# Shaping a minibinder for YaaK, substitution by substitution

The target is the nucleoid-associated protein YaaK.

Target sequence: MRGGMGNMQKMMKQMQKMQKDMAKAQEELAEKVVEGTAGGGMVTVKANGQKEILDVIIKEEVVDPEDIDMLQDLVLAATNEALKKVDEITNETMGQFTKGMNMPGLF

Starting binder: SEEEMAREAERLLREQIQRLHRFKKAGLPPEATEEIMEEIIRLAAEEGGYDPEDVRRRIERVLAQ

Here is the predicted structure of the unmutated complex.
């Protein structure tokens, strides 16, 4: 075993710090909310950074029993836009996390 | 004791690999996933005396699930 007992303590401390930082980033993602819209705002889908769909808001004007395909298309489009925005905030948040981990030069 | 410390270090390593897996499943970008994987390998090898190739295989196996 290289490094002996003192170095292993350093490994454990650094691993625990990384775990804490990752847990914080995960909590921050849960708090970030994005919206996807379709039909000029007739359908809005809200999602958070953990990819939970939080809300689907549909204006009465697009609810037509004789044209369910239109409503389905709008919900699909709004949902995909919301998920695309989730990817964007995930990339931004995780990019800051990994840069913070590397920028301190701790390792 | 040295045995207790080694056991605890192994637990922490396993937990960190599993957390990286959960982050990947939650949408962590591939570039960030690789950066965290490399840091886990570096800490385990340079400070913990682990074989870096063994740690890499262990991480890659978990991430493939």
């Amino acid at each position: 075993m290289r490094g002996g007992m003192g170095n292993m303590q350093k490994m454990m401390k650094q691993m625990q710090k990384m775990q804490k930082d990752m847990a914080k980033a995960q909590e921050e993602l849960a708090e970030k909310v994005v919206e996807g819209t379709a039909g000029g705002g007739m359908v809005t889908v809200k999602a958070n950074g953990q990819k939970e769909i939080l809300d689907v808001i549909i204006k009465e004007e697009v609810v037509d029993p004789e044209d369910i395909d239109m409503l389905q298309d709008l919900v699909l489009a709004a949902t995909n836009e919301a998920l695309k925005k989730v990817d964007e905030i995930t990339n931004e948040t995780m990019g800051q996390f990994t840069k913070g981990m590397n920028m301190p030069g701790l390792f | 004791s040295e045995e207790e410390m080694a056991r605890e270090a192994e637990r922490l390593l396993r937990e960190q690999i599993q957390r990286l897996h959960r982050f990947k499943k939650a949408g962590l970008p591939p570039e960030a996933t690789e950066e965290i994987m490399e840091e886990i390998i570096r800490l385990a090898a340079e400070e913990g005396g682990y074989d870096p190739e063994d740690v890499r295989r262990r991480i890659e196996r978990v991430l493939a699930q």

Every structure and every verdict on binding here comes from prediction, not measurement.

## Step 1

The combination p.Leu43Arg/p.Glu47Gln/p.Gly49Leu brings a large predicted loss, so the starting design remains the incumbent. On the binder's helix 2, Leu43 originally lies against target Gln14 and Met15, and Glu47 forms a salt bridge with target Lys10. Binder Gly49, in the following loop, makes no stable contact. The variant cannot be placed reliably, but a charge beside methionine, a missing salt bridge or a strained loop could each contribute.

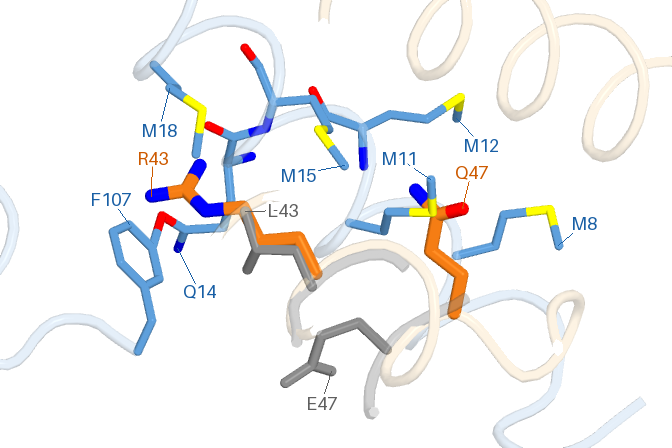
Substitutions p.Leu43Arg/p.Glu47Gln, overlaid on the incumbent's pose, with old side chains gray, new ones orange and target residues including Met11, Gln14 and Met15 blue. Only one of the repeated predictions is pictured each time, with dashes for its possible hydrogen bonds; the text counts only contacts that most of the models share.

## Step 2

With p.Met5Tyr/p.Gln16Leu/p.Arg61Glu, predicted affinity holds level and the incumbent stays. On binder helix 1, Tyr5 keeps methionine's contacts with target Met8, Gln9 and Met12, adding target Met5 and a hydrogen bond to Gln9. Binder Leu16 meets the same partners as glutamine, while position 61, on helix 3, stays off the interface. Extra contacts need not mean a better design.

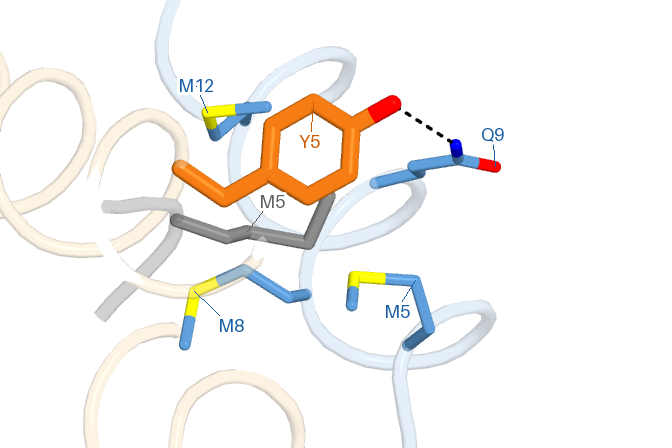
Binder p.Met5Tyr beside target Met5, Met8, Gln9 and Met12.

## Step 3

The predicted effect of p.Arg19Ile/p.Glu35Arg/p.Tyr50Ile is neutral, and none is kept. Binder Ile19, on helix 1, retains arginine's packing against target Gln19 and Met22. On helix 2, Arg35 hydrogen-bonds to target Thr98 as glutamate does, plausibly because a hydroxyl can partner either side chain. Binder loop position 50 trades target Met11 for Met1.

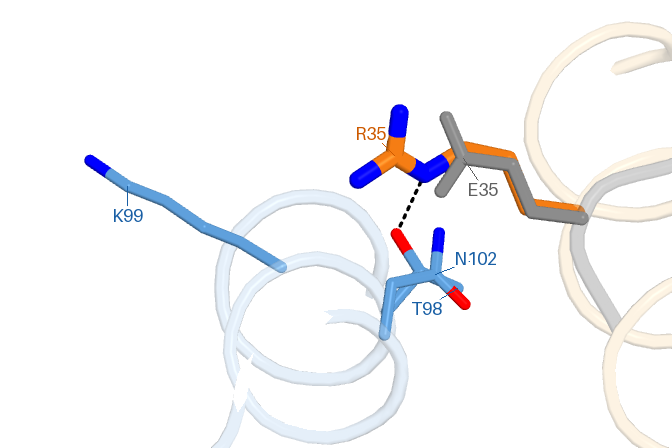
Binder p.Glu35Arg near target Thr98, Lys99 and Asn102.

## Step 4

Next, p.Met5Ile/p.Ala26Tyr/p.Leu28Ile gives a predicted gain and becomes the incumbent. At the end of binder helix 1, Ala26 only grazes target Lys51, whereas Tyr26 rests against target Gln26 and Gln50 and hydrogen-bonds to Gln26. Binder Arg19 also gains a hydrogen bond to that glutamine.

Binder Ile5 exchanges target Met12 for Met5, and Ile28, in the loop after helix 1, keeps leucine's contact with target Met94. Tyrosine's reach and polar tip make it a plausible contributor, but the three substitutions are not separated here.

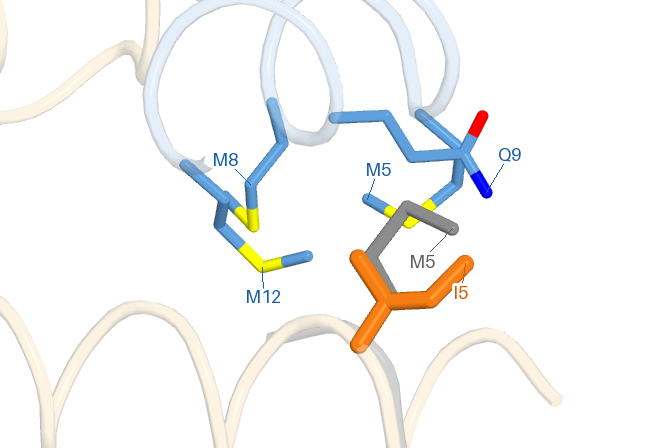
Binder p.Met5Ile with target Met5, Met8, Gln9 and Met12.

## Step 5

On its own, p.Pro29Ser is expected to hurt binding and is dropped. In the binder's loop, Pro29 sits against target Asn91 and Met94. Serine replaces that packing with a backbone hydrogen bond to Asn91, which apparently cannot make up for the shape and rigidity of the proline ring.

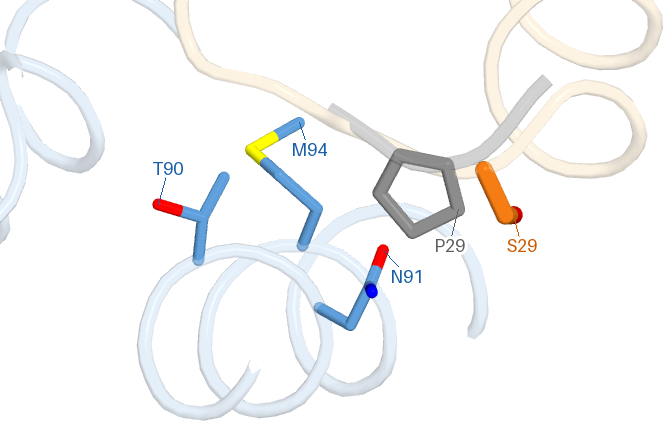
Binder p.Pro29Ser beside target Thr90, Asn91 and Met94.

## Step 6

The variant p.Gln16Met/p.Tyr26Ala/p.Glu35Arg is predicted to bind worse, so the incumbent stands. Binder Met16 adds target Met18 and Met22 to glutamine's partners, and binder Arg35 gains hydrogen bonds to target Thr98. Binder Ala26, however, loses both the packing and the hydrogen bond with target Gln26. That loss may outweigh the additions.

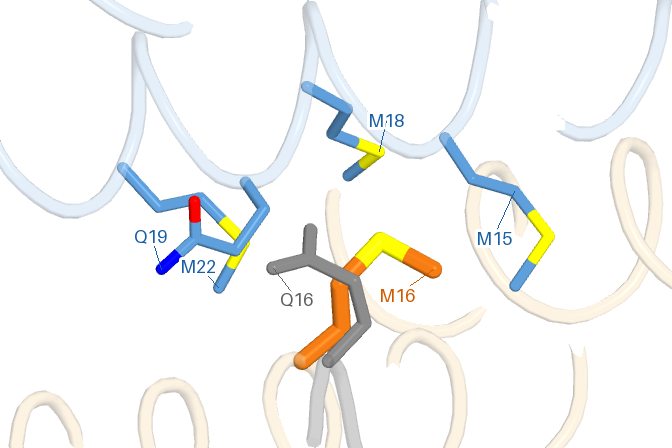
Binder p.Gln16Met among target Met15, Met18, Gln19 and Met22.

## Step 7

Substitution p.Leu43Met leaves predicted binding about the same and is not adopted. From binder helix 2, methionine preserves the contacts with target Gln14 and Met15 and extends to Met18. Either hydrophobic side chain seems adequate for this patch.

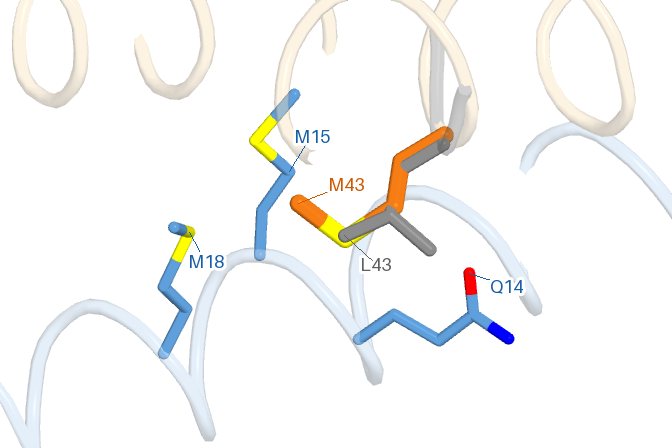
Binder p.Leu43Met with target Gln14, Met15 and Met18.

## Step 8

For p.Glu35Ala, there is no clear predicted gain or loss, and the incumbent stays. Binder Glu35 leans on target Thr98, whereas alanine touches target Met103, and neighboring binder Ile36 loses target Met101. Removing the carboxylate costs little, suggesting that its charge is dispensable.

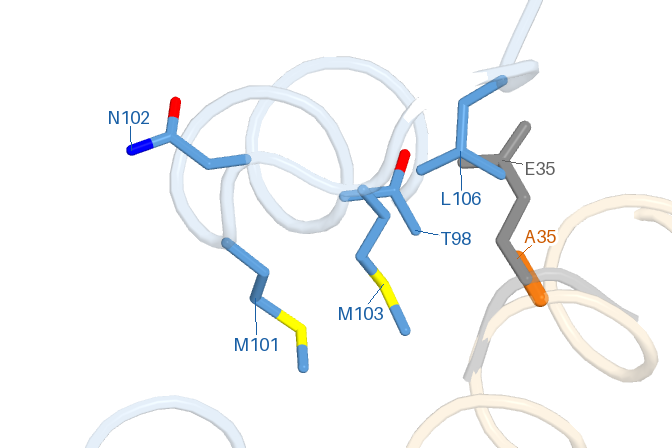
Binder p.Glu35Ala near target Thr98, Met101, Asn102 and Met103.

## Step 9

At the same position, p.Glu35Leu has an essentially neutral predicted effect, so glutamate remains. Leucine takes over the packing against target Thr98. With acidic, small and hydrophobic residues faring alike, this helix 2 site looks permissive.

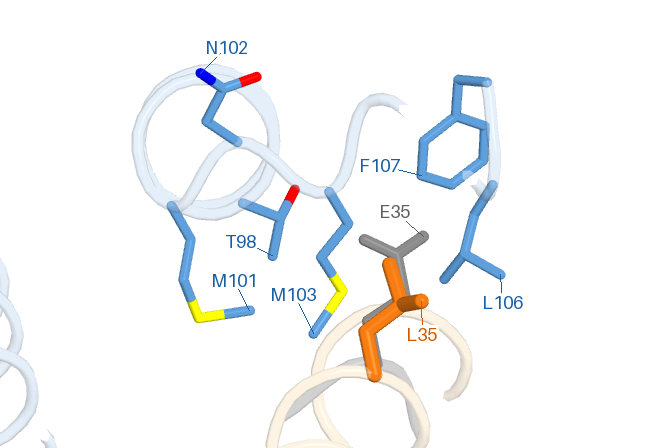
Binder p.Glu35Leu near target Thr98, Met101, Asn102 and Met103.

## Step 10

With p.Gln16Phe/p.Ile36Ala/p.Ile40Leu, predicted affinity falls sharply and the set is discarded. In the incumbent, Gln16 meets target Met15 and Gln19. On binder helix 2, Ile36 nestles among target Met18, Met22, Phe97 and Met101, and Ile40 also touches Met18. No dependable bound arrangement emerges for the variant. Alanine may hollow out this hydrophobic cluster, while phenylalanine or leucine may fit it poorly.

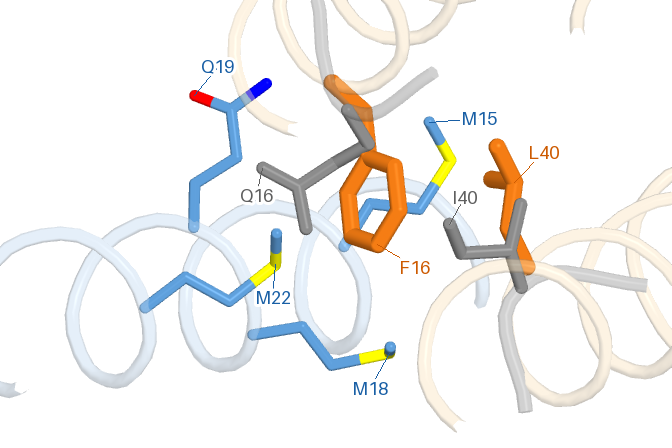
Binder p.Gln16Phe/p.Ile40Leu with target Met15, Met18, Gln19 and Met22.

## Step 11

The set p.Arg19Phe/p.Tyr26Leu/p.Ile36Asp is expected to hurt badly and is rejected. Its position on the target is uncertain, so only the old contacts offer clues. Neither phenylalanine nor leucine can reproduce the side-chain hydrogen bonding available to binder Arg19 and Tyr26 at target Gln26. Binder Asp36 would also bring a charge into the target's oily patch around Met22 and Phe97.

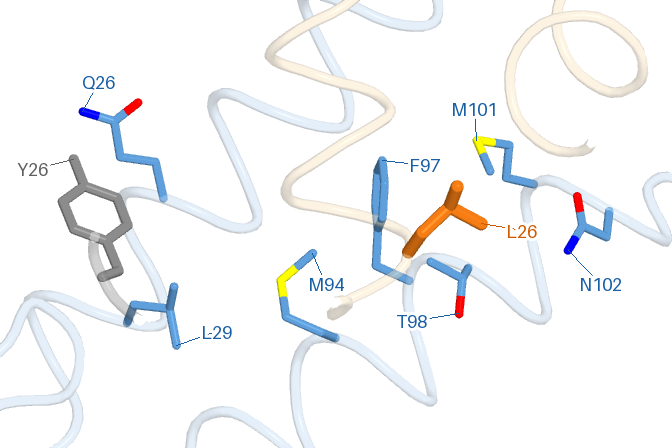
Binder p.Tyr26Leu, overlaid on the incumbent's pose, with target residues including Gln26, Leu29 and Met94.

## Step 12

Combining p.Phe23Met/p.Ile28Leu/p.Pro29Ser produces a predicted loss, leaving the incumbent in place. On binder helix 1, Met23 keeps phenylalanine's contacts with target Met22, Gln26 and Met94 but misses Ala25. Binder Leu28 still meets target Met94, Ser29 hydrogen-bonds to target Asn91, and binder Tyr26 loses its hold on target Gln26 and Gln50. Serine alone is unfavorable in step 5, so the other substitutions' share is unclear.

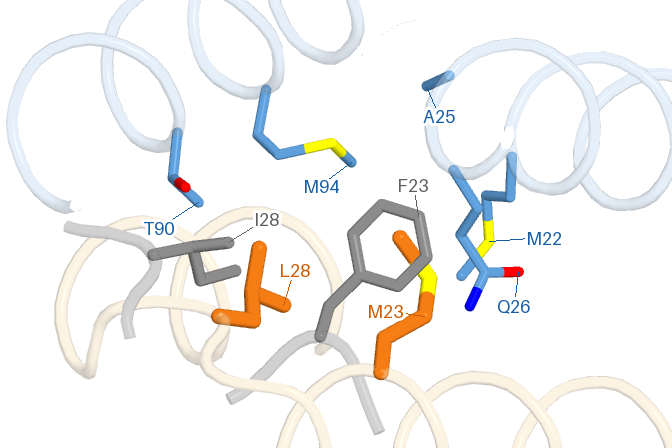
Binder p.Phe23Met/p.Ile28Leu beside target Met22, Ala25, Gln26 and Met94.

## Step 13

The predicted effect of p.Pro29His is negative, and proline stays. Histidine keeps the loop's contact with target Asn91 but loses Met94. As with serine, the cost may come from giving up a compact ring that constrains the binder's backbone.

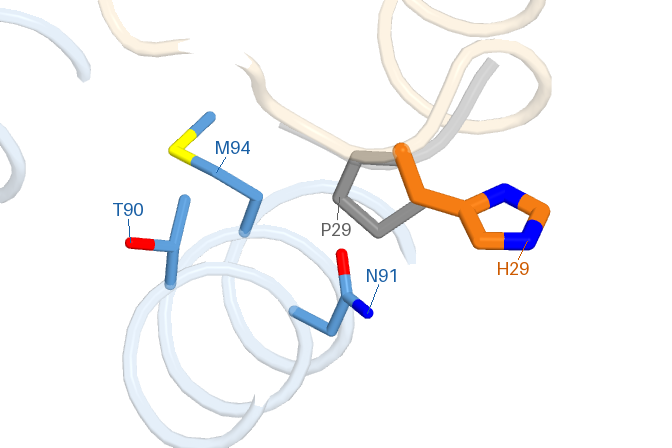
Binder p.Pro29His beside target Thr90, Asn91 and Met94.

## Step 14

A binder carrying p.Phe23Leu/p.Ile28Leu/p.Ala32Lys is predicted to bind far worse and is set aside. Its Leu23 loses target Ala25 and Met94, although its Leu28 retains Met94. On helix 2, Lys32 presses against target Thr98, which alanine only brushes, and binder Tyr26 loses its hydrogen bond to target Gln26. Removing the aromatic ring and adding a bulky charge nearby are both plausible causes.

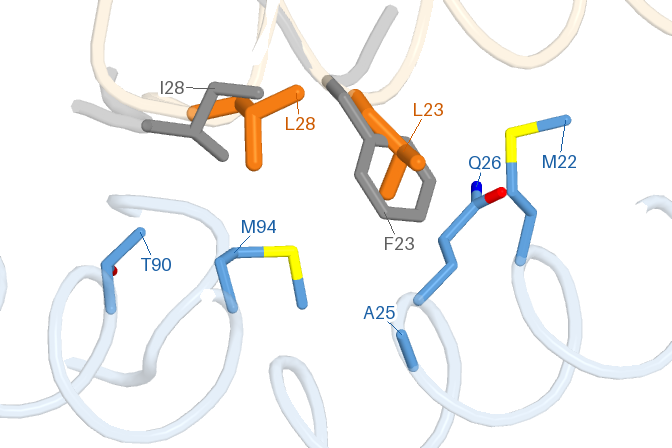
Binder p.Phe23Leu/p.Ile28Leu with target Met22, Ala25, Gln26 and Met94.

## Step 15

After p.Ile5Leu, predicted affinity is roughly unchanged, so isoleucine is retained. Near the start of binder helix 1, leucine keeps target Gln9 and swaps target Met5 and Met8 for Met12. These flexible methionines seem to accommodate several hydrophobic shapes.

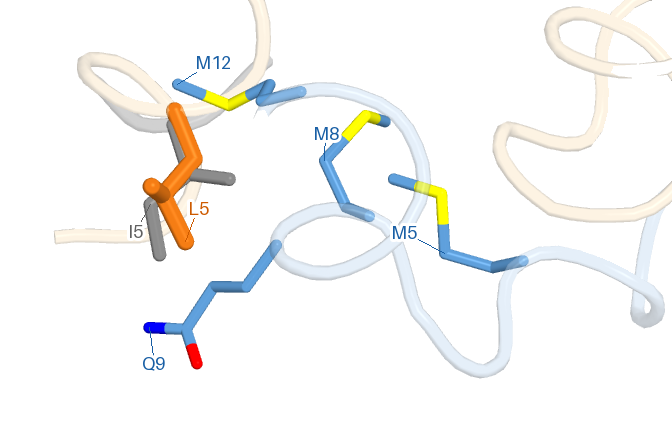
Binder p.Ile5Leu near target Met5, Met8, Gln9 and Met12.

## Step 16

With p.Gln16Met alone, predicted affinity rises and the variant becomes the incumbent. From the middle of binder helix 1, methionine keeps target Met15 and Gln19 and adds Met18 and Met22. Elsewhere, binder Leu12, Phe23 and Leu43 gain target Met15, Leu29 and Met18, respectively, while some contacts near the binder's N-terminus lapse.

A flexible, nonpolar chain probably suits this methionine-rich surface better than an amide does. The result also suggests that the predicted loss in step 6 comes from the accompanying substitutions, more likely p.Tyr26Ala given the tolerance at position 35.

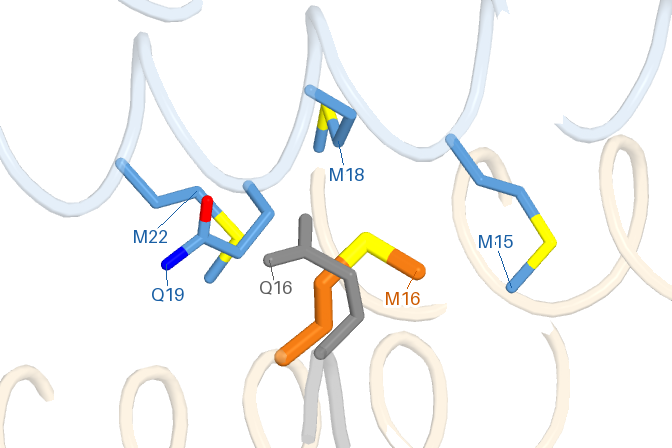
Binder p.Gln16Met with target Met15, Met18, Gln19 and Met22.

## Step 17

Substitution p.Leu12Asn yields a predicted loss and is not carried forward. On binder helix 1, Leu12 lies along target Met15, Gln16 and Gln19. With asparagine, the binder adopts a different pose in which this residue meets target Met8. Leucine's nonpolar surface may help hold the helices in register.

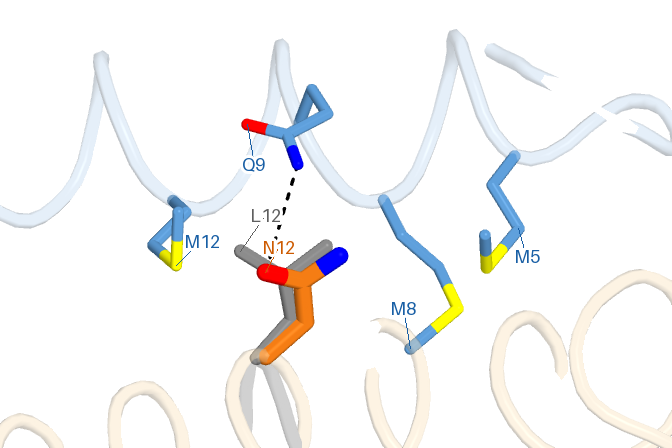
Binder p.Leu12Asn, with the old binder overlaid on the new pose, near target Met5, Met8, Gln9 and Met12.

## Step 18

For p.Arg19Ile/p.Tyr26Ala/p.Ile28Leu, the predicted effect is strongly negative, and the incumbent holds. The binder shifts, losing the hydrogen bonds from its Arg19 and Tyr26 to target Gln26. Its Ile19 now lies against target Met15, Gln16 and Gln19, while its Ala26 and Leu28 scarcely reach the target. Each new residue is tolerated in an earlier design, so the combination or its context probably matters.

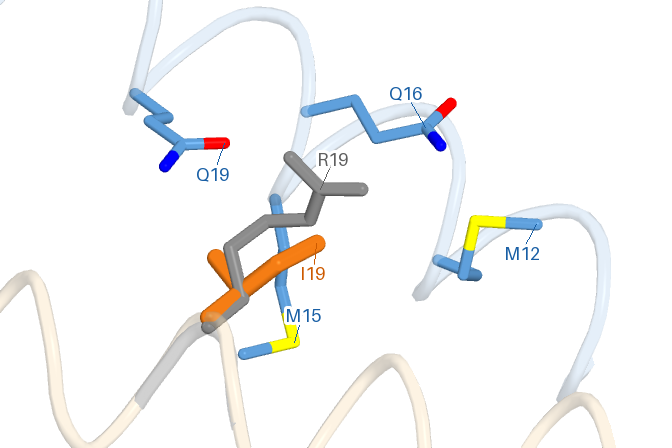
Binder p.Arg19Ile, with the old binder overlaid on the new pose, near target Met12, Met15, Gln16 and Gln19.

## The resulting design

The best design is the one from step 16. It carries p.Met5Ile/p.Gln16Met/p.Ala26Tyr/p.Leu28Ile and is predicted to bind far better than the start.

Final binder: SEEEIAREAERLLREMIQRLHRFKKYGIPPEATEEIMEEIIRLAAEEGGYDPEDVRRRIERVLAQ

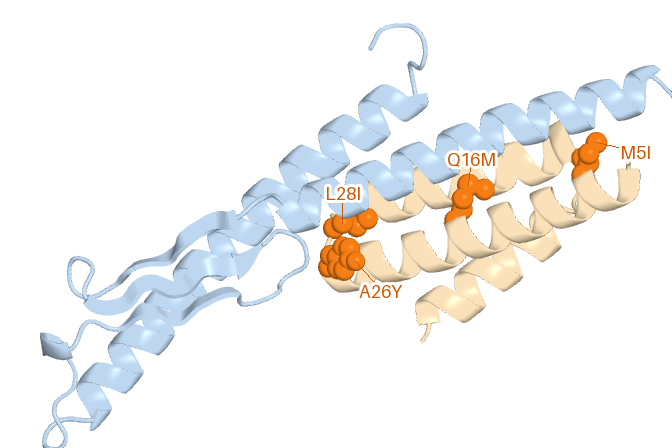
The final complex, with the target pale blue, the binder pale orange and side chains that differ from the start as orange spheres.

## What YaaK wants from a binder

The predictions favor nonpolar coverage of the target's methionine-rich helices. The clearest case is binder Met16, which reaches target Met15, Met18 and Met22. Single substitutions also support keeping binder Leu12 and Pro29, with either leucine or methionine at 43. An aromatic Phe23 and a hydrophobic Ile36 on the binder each span the target's Met22 region and its helix bearing Met94 and Phe97, though their support comes from combined substitutions.

The same caution applies to binder Tyr26 and Arg19, which hydrogen-bond to target Gln26, to binder Ile28 against target Met94, and to binder Glu47 opposite target Lys10. Binder position 35 tolerates varied chemistry, and position 5 accepts different hydrophobic residues.

The predictions disfavor asparagine at binder position 12 and serine or histidine at 29. Less directly, they warn against shrinking 23, 26 or 36, or placing a charge at 32, 36 or 43.